An arginine projects from a helix of the target, a DUF1285 domain-containing protein from a Chloroflexota bacterium, with hydrophobic side chains on one side and charged ones on the other. The binder is a nanobody, numbered sequentially along its chain. All structures and effects on binding described here are computed predictions, not measurements.

Target sequence: MDEKLQALVEGINRWRAHNITDYWVHVSYLGSELHRFGEHDLTFTQGKLWHLRAGEWHPLKKGSDFWLFSVPGAFAWTRDVLTKIAPQAGADPDAVTLRLNDEYGYVEYLRLEMGHRAGANFTFEVTRFGTGPHPDFDHERAEE

Starting nanobody: EVQLVESGGGLVQAGGSLRLSCVASGIDISDSILAWYRQPPGNERDWVATIFEGSTFYADSVKGRFTVSRDNAKNTLYLQMNSLEPEDTATYYCWDLMSSIWGQGTLVTVSS

That arginine is the target's Arg79. The nanobody's CDR loops surround it and cover the target's Leu5, Val9, Ile12 and Phe75, while framework residues reach the target's Asn13 and Arg16. Each variant is built on, and compared with, the best design so far, called the template.

With glutamate 53 to asparagine and methionine 98 to glutamate, this binder is predicted to grip the target better. In CDR2, Glu53 bridges to target Lys84 but sits near the like-charged Asp80, whereas neutral Asn53 hydrogen-bonds to target Thr83. In CDR3, Glu98 gives up methionine's contacts with target Pro72 and Ala76, keeps Trp67 and forms a salt bridge with Lys62. Either swap could be responsible, and both enter the template.

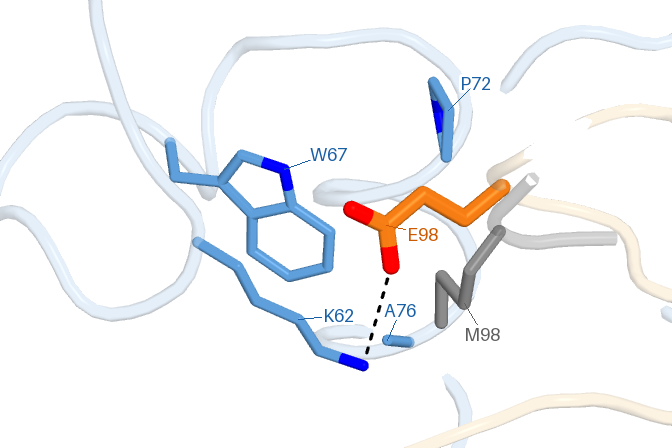
Methionine 98 to glutamate near target Lys62, Trp67, Pro72 and Ala76, with the old side chain gray, the new one orange and target residues blue. Here and below, any dashes link polar atoms that lie close in one sampled model; the text counts only contacts that most of the models share.

Phenylalanine 57 to tyrosine is a probable severe impairment. The CDR2 phenylalanine lies against target Leu5, Gln6 and Val9, and with tyrosine the complex cannot be modelled reliably. The added hydroxyl may be hard to accommodate on this largely hydrophobic surface.

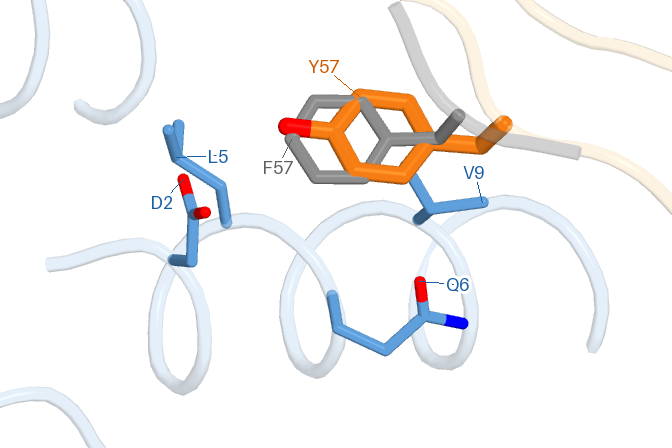
Phenylalanine 57 to tyrosine near target Leu5, Gln6 and Val9.

Serine 99 to aspartate is likely a major setback. The CDR3 serine has no lasting hold on the target, and aspartate only grazes target Lys62. Elsewhere, the binder's Asp31 gains a backbone hydrogen bond to target Arg79, and its Phe52 loses target Ile12. These small shifts hardly explain so large a drop.

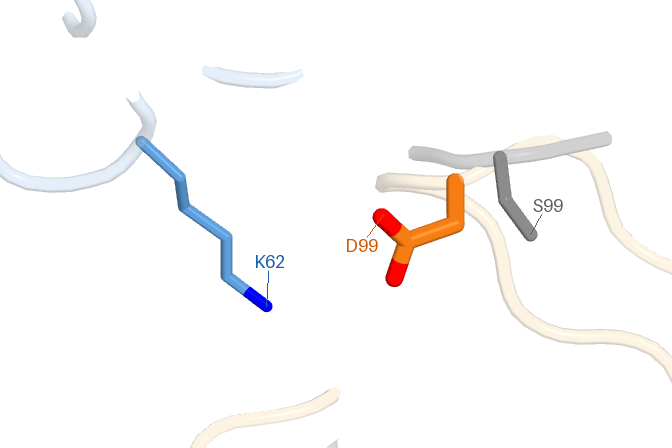
Serine 99 to aspartate near target Lys62.

As a variant of the template, phenylalanine 57 to threonine is a much weaker predicted binder. Threonine retains target Val9 but loses Leu5 and Gln6, and the binder's Ser32 drops its backbone hydrogen bond to target Arg79. Taken with the tyrosine result, this suggests the position needs both bulk and a nonpolar tip.

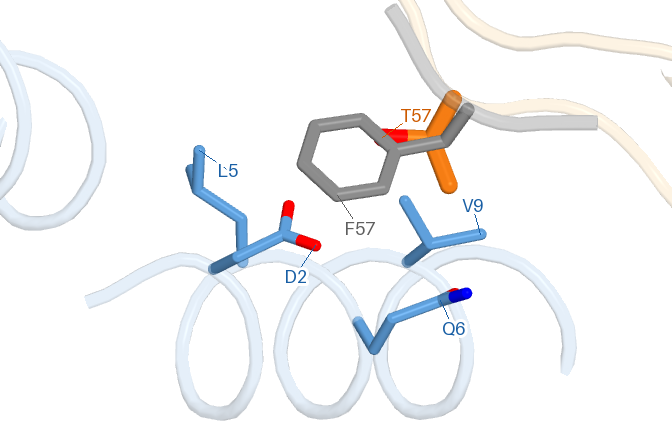
Phenylalanine 57 to threonine near target Leu5, Gln6 and Val9.

In this binder, serine 32 to asparagine with asparagine 53 to histidine sharply reduces predicted binding. In the template, CDR1's Ser32 makes the backbone bond to target Arg79, and Asn53 bonds to target Thr83. The variant has no dependable placement, so neither its contacts nor each swap's share can be read.

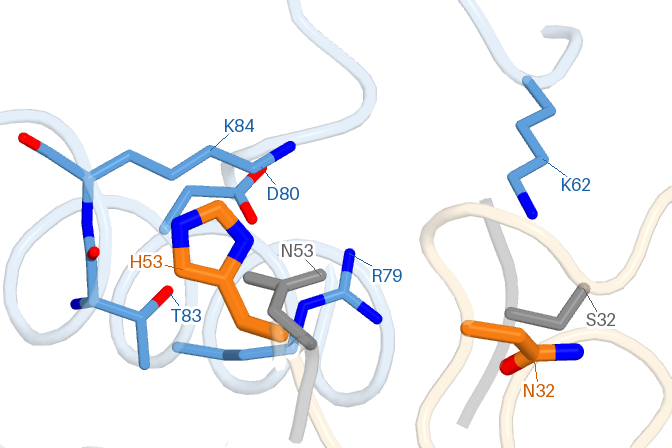
Serine 32 to asparagine and asparagine 53 to histidine, laid onto the template's pose near target Arg79 and Thr83.

Phenylalanine 52 to valine is computed to be unfavorable. This CDR2 ring spans target Leu5, Leu8, Val9, Ile12 and Arg79, of which valine keeps only the arginine. The binder's Ile33 also loses target Phe75, and the backbone bond to Arg79 passes from binder Ser32 to Asp31. Valine is probably too short to reach the hydrophobic helix face.

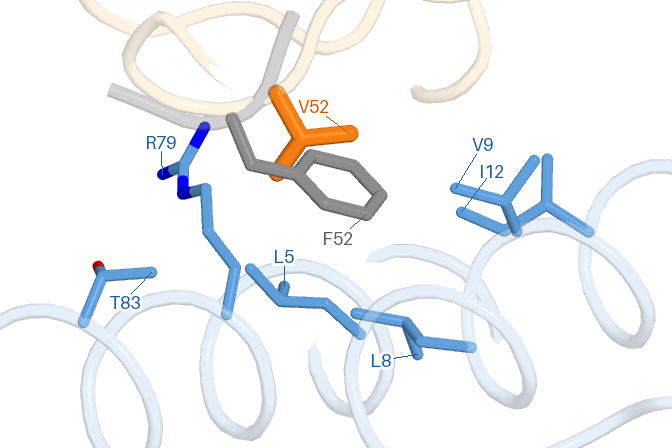
Phenylalanine 52 to valine near target Leu5, Val9, Ile12 and Arg79.

With asparagine 53 to histidine and glutamate 98 to tryptophan, the binder is expected to grip far worse. His53 rests against target Lys84 instead of bonding to Thr83. Trp98 touches target Lys62 and Ala76, but leaves Trp67 and has no charge for a salt bridge. Losing these polar links plausibly hurts, though the swaps cannot be judged separately.

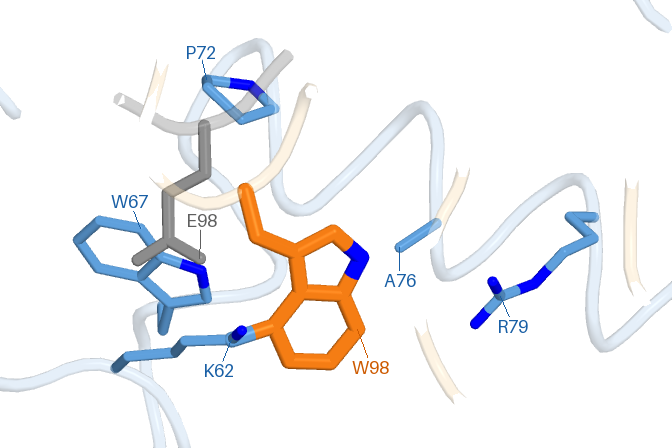
Glutamate 98 to tryptophan near target Lys62, Trp67 and Ala76.

Threonine 50 to aspartate with asparagine 53 to serine is a probable heavy impairment. CDR2's Thr50 only brushes target Val9, whereas Asp50 pairs with target Arg79 in a shifted pose. Ser53 loses the bond to target Thr83, and the binder's Ile33 leaves target Ile12 and Phe75 for Pro72. The new salt bridge apparently cannot repay what is lost.

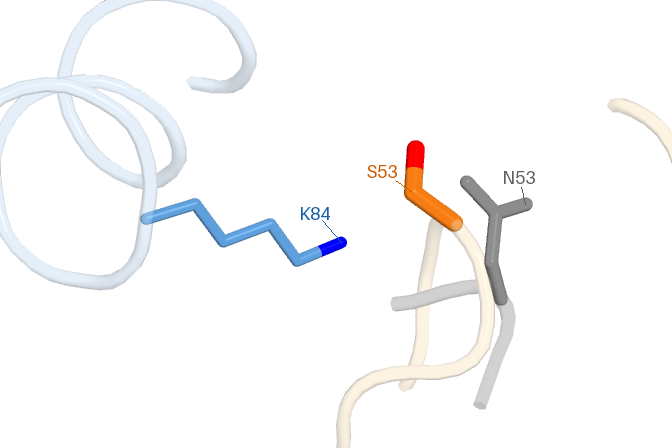
Asparagine 53 to serine near target Lys84, with the old binder laid onto the new pose.

Isoleucine 33 to tyrosine is likely a serious setback. The CDR1 isoleucine nestles among target Ile12, Phe75 and Arg79. No trustworthy complex emerges with tyrosine, whose long, polar-tipped ring may not fit there.

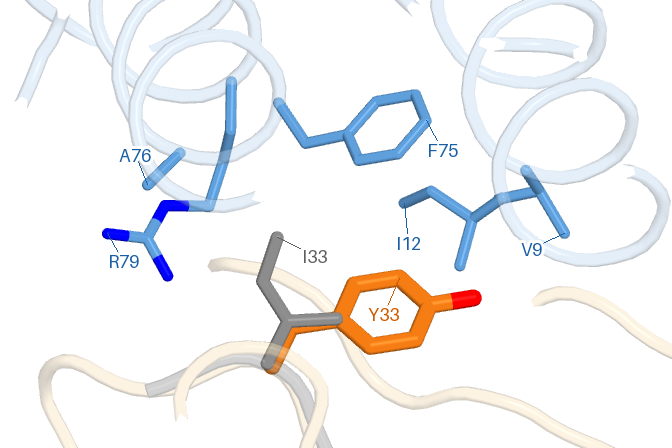
Isoleucine 33 to tyrosine near target Ile12, Phe75 and Arg79.

Threonine 50 to isoleucine makes a far weaker predicted binder than the template. Where threonine skims target Val9, isoleucine skims Val9, Ile12 and Asn13 without settling against them. Such light contacts leave the loss unexplained.

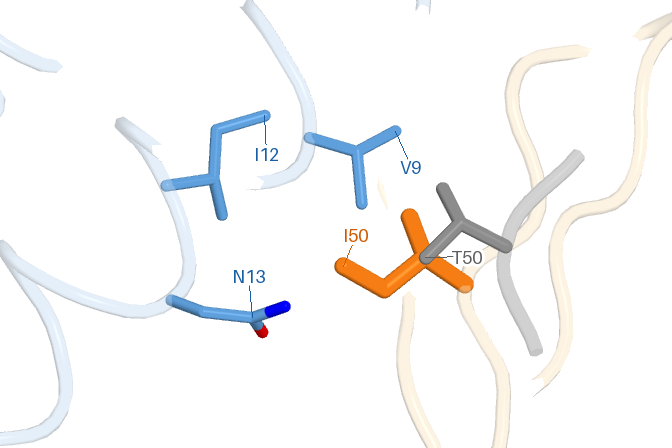
Threonine 50 to isoleucine near target Val9, Ile12 and Asn13.

In this binder, isoleucine 33 to alanine greatly reduces modelled binding, and the docking becomes uncertain. A methyl group presumably cannot fill the space between target Ile12, Phe75 and Arg79. Since both a larger and a smaller residue fare badly, the fit here appears to depend on size and shape.

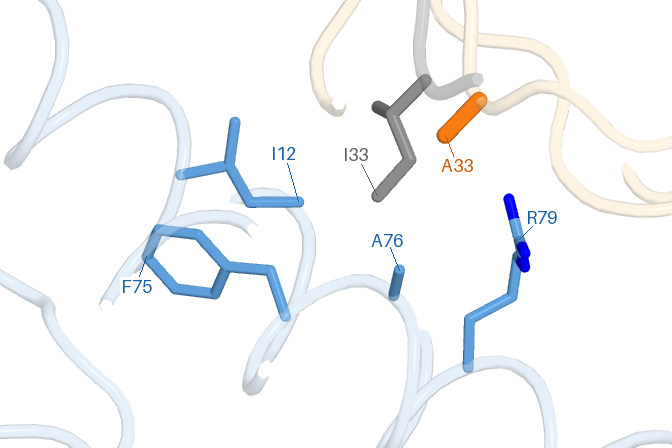
Isoleucine 33 to alanine near target Ile12, Phe75 and Arg79.

Serine 55 to tyrosine is predicted to be favorable. The CDR2 serine scarcely reaches target Leu5, while the ring lies against both Leu5 and Thr83. The binder's Asp31 gains salt bridges to target Lys62 and Arg79 and takes over the backbone bond from Ser32, although binder Phe52 loses target Leu8 and Ile12. The added coverage and charge pairing probably outweigh that loss, and Tyr55 joins the template.

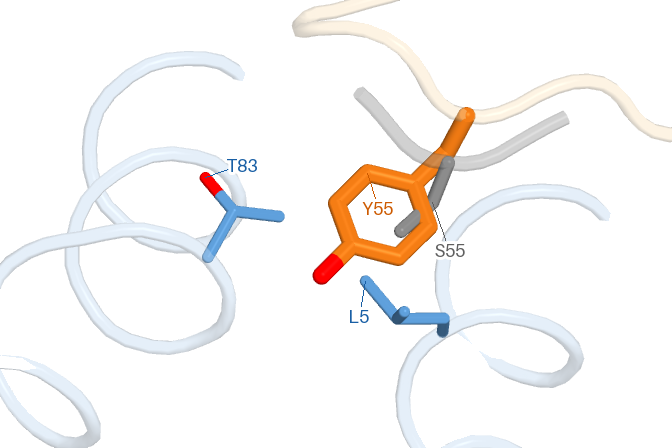
Serine 55 to tyrosine near target Leu5 and Thr83.

With serine 32 to glutamate, the predicted grip is about the same. Ser32 now has only slight contact with target Arg79, and glutamate instead bridges to target Lys62. The binder's Asp31 loses its salt bridges and its Ile33 loses target Phe75, so one acid seems merely to displace another. The template keeps serine.

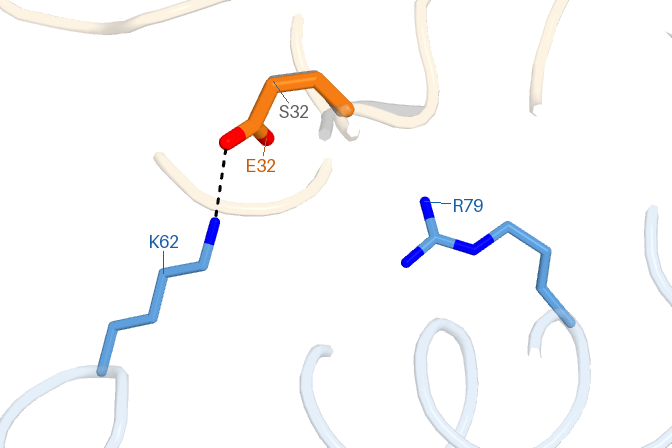
Serine 32 to glutamate near target Lys62 and Arg79.

Tyrosine 55 to serine with glutamate 98 to proline is a probable steep impairment. Ser55 lets go of target Leu5 and Thr83. Pro98 stays against target Lys62 and Trp67, but neither it nor binder Asp31 forms a salt bridge with the lysine. Undoing the helpful tyrosine likely accounts for some of the drop, and the lost charge may add to it.

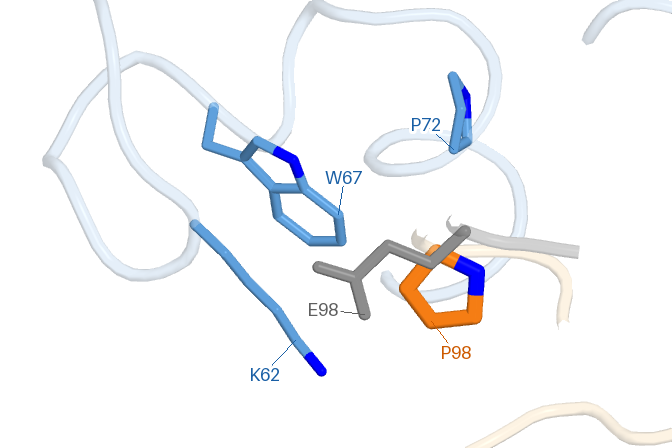
Glutamate 98 to proline near target Lys62 and Trp67.

Asparagine 53 to aspartate is likely a wash. In this template, Asn53 touches target Arg79 and hydrogen-bonds to Asp80 and Thr83. Aspartate keeps the Thr83 bond and bridges to Arg79 and Lys84, but faces Asp80's like charge. The binder's Asp31 again loses its salt bridges, and its Ile33 loses target Phe75. Gains and costs appear to cancel, and asparagine stays.

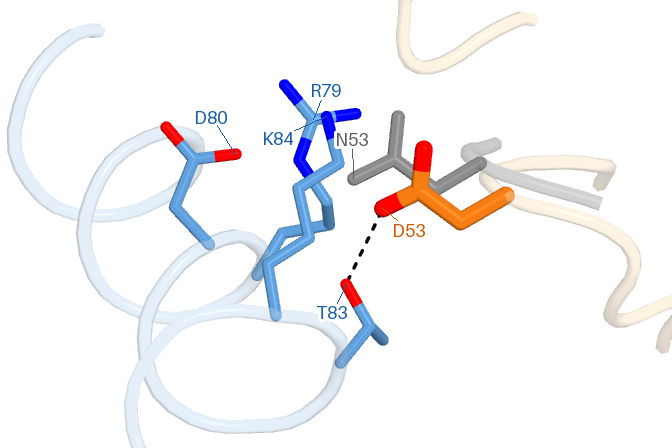
Asparagine 53 to aspartate near target Arg79, Asp80, Thr83 and Lys84.

As a variant of the template, phenylalanine 52 to leucine is predicted to bind about equally well. Leucine loses target Leu5 but holds Val9 as well as Arg79, and the binder's Leu97 picks up target Pro72. Its longer reach may explain why it is tolerated where valine, in an earlier template, is not. Phenylalanine is retained.

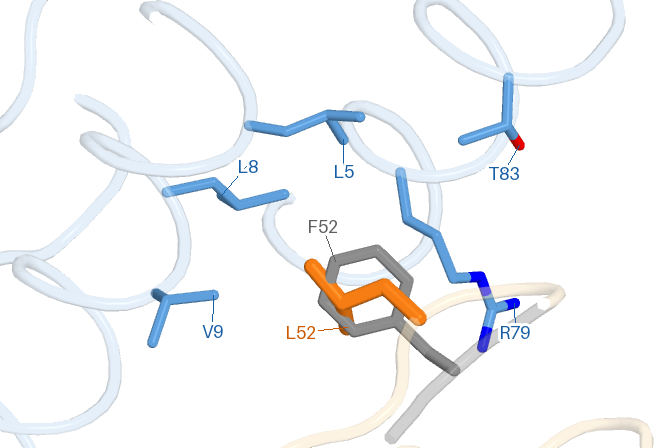
Phenylalanine 52 to leucine near target Leu5, Val9 and Arg79.

In this binder, asparagine 53 to aspartate with serine 99 to aspartate leaves predicted binding essentially unaltered. Asp53 makes the same contacts as it does alone. Asp99, unlike the detached serine, bridges to target Lys62, and binder Glu98 gains a bridge to target Arg79, while binder Asp31 loses its own. The acids seem to compete for the same partners. Asp99's earlier penalty does not recur, suggesting that its effect depends on its surroundings. Neither swap is kept.

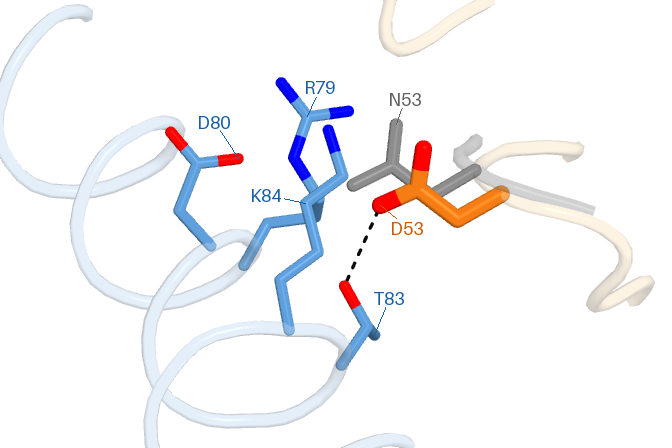
Asparagine 53 to aspartate near target Arg79, Asp80, Thr83 and Lys84.

The best design overall carries glutamate 53 to asparagine, serine 55 to tyrosine and methionine 98 to glutamate. Its interface is modelled with confidence, and it is predicted to bind far better than the starting nanobody.

Final sequence: EVQLVESGGGLVQAGGSLRLSCVASGIDISDSILAWYRQPPGNERDWVATIFNGYTFYADSVKGRFTVSRDNAKNTLYLQMNSLEPEDTATYYCWDLESSIWGQGTLVTVSS

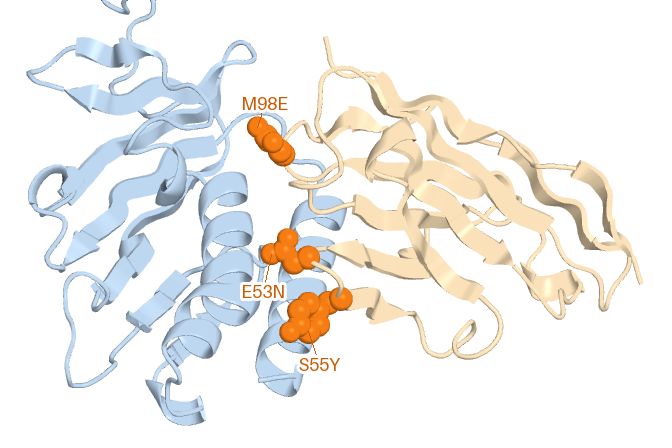
The whole final complex, with the target pale blue, the binder pale orange and the side chains that differ from the start as orange spheres.

The predictions favor a closely fitted hydrophobic center. On the binder, that means isoleucine at 33 against target Ile12, Phe75 and Arg79, phenylalanine at 57 over target Leu5 and Val9, phenylalanine or leucine at 52, and tyrosine at 55 spanning target Leu5 and Thr83. Binder Tyr37, Trp47, Trp95, Leu97 and Trp102 complete the contact surface but are untested.

Around that center, the favored designs offer asparagine or aspartate at binder position 53 for target Thr83, with Asp31 and Glu98 meeting the target's basic Arg79 and Lys62. Further acids at 32, 53 or 99 bring no net predicted gain, mostly exchanging one salt bridge for another. The predictions argue against resizing Ile33, shortening Phe52 to valine, putting a hydroxyl-bearing residue at 57 or replacing Thr50. Histidine or serine at 53 and tryptophan or proline at 98 are also suspect, though they appear only alongside other swaps.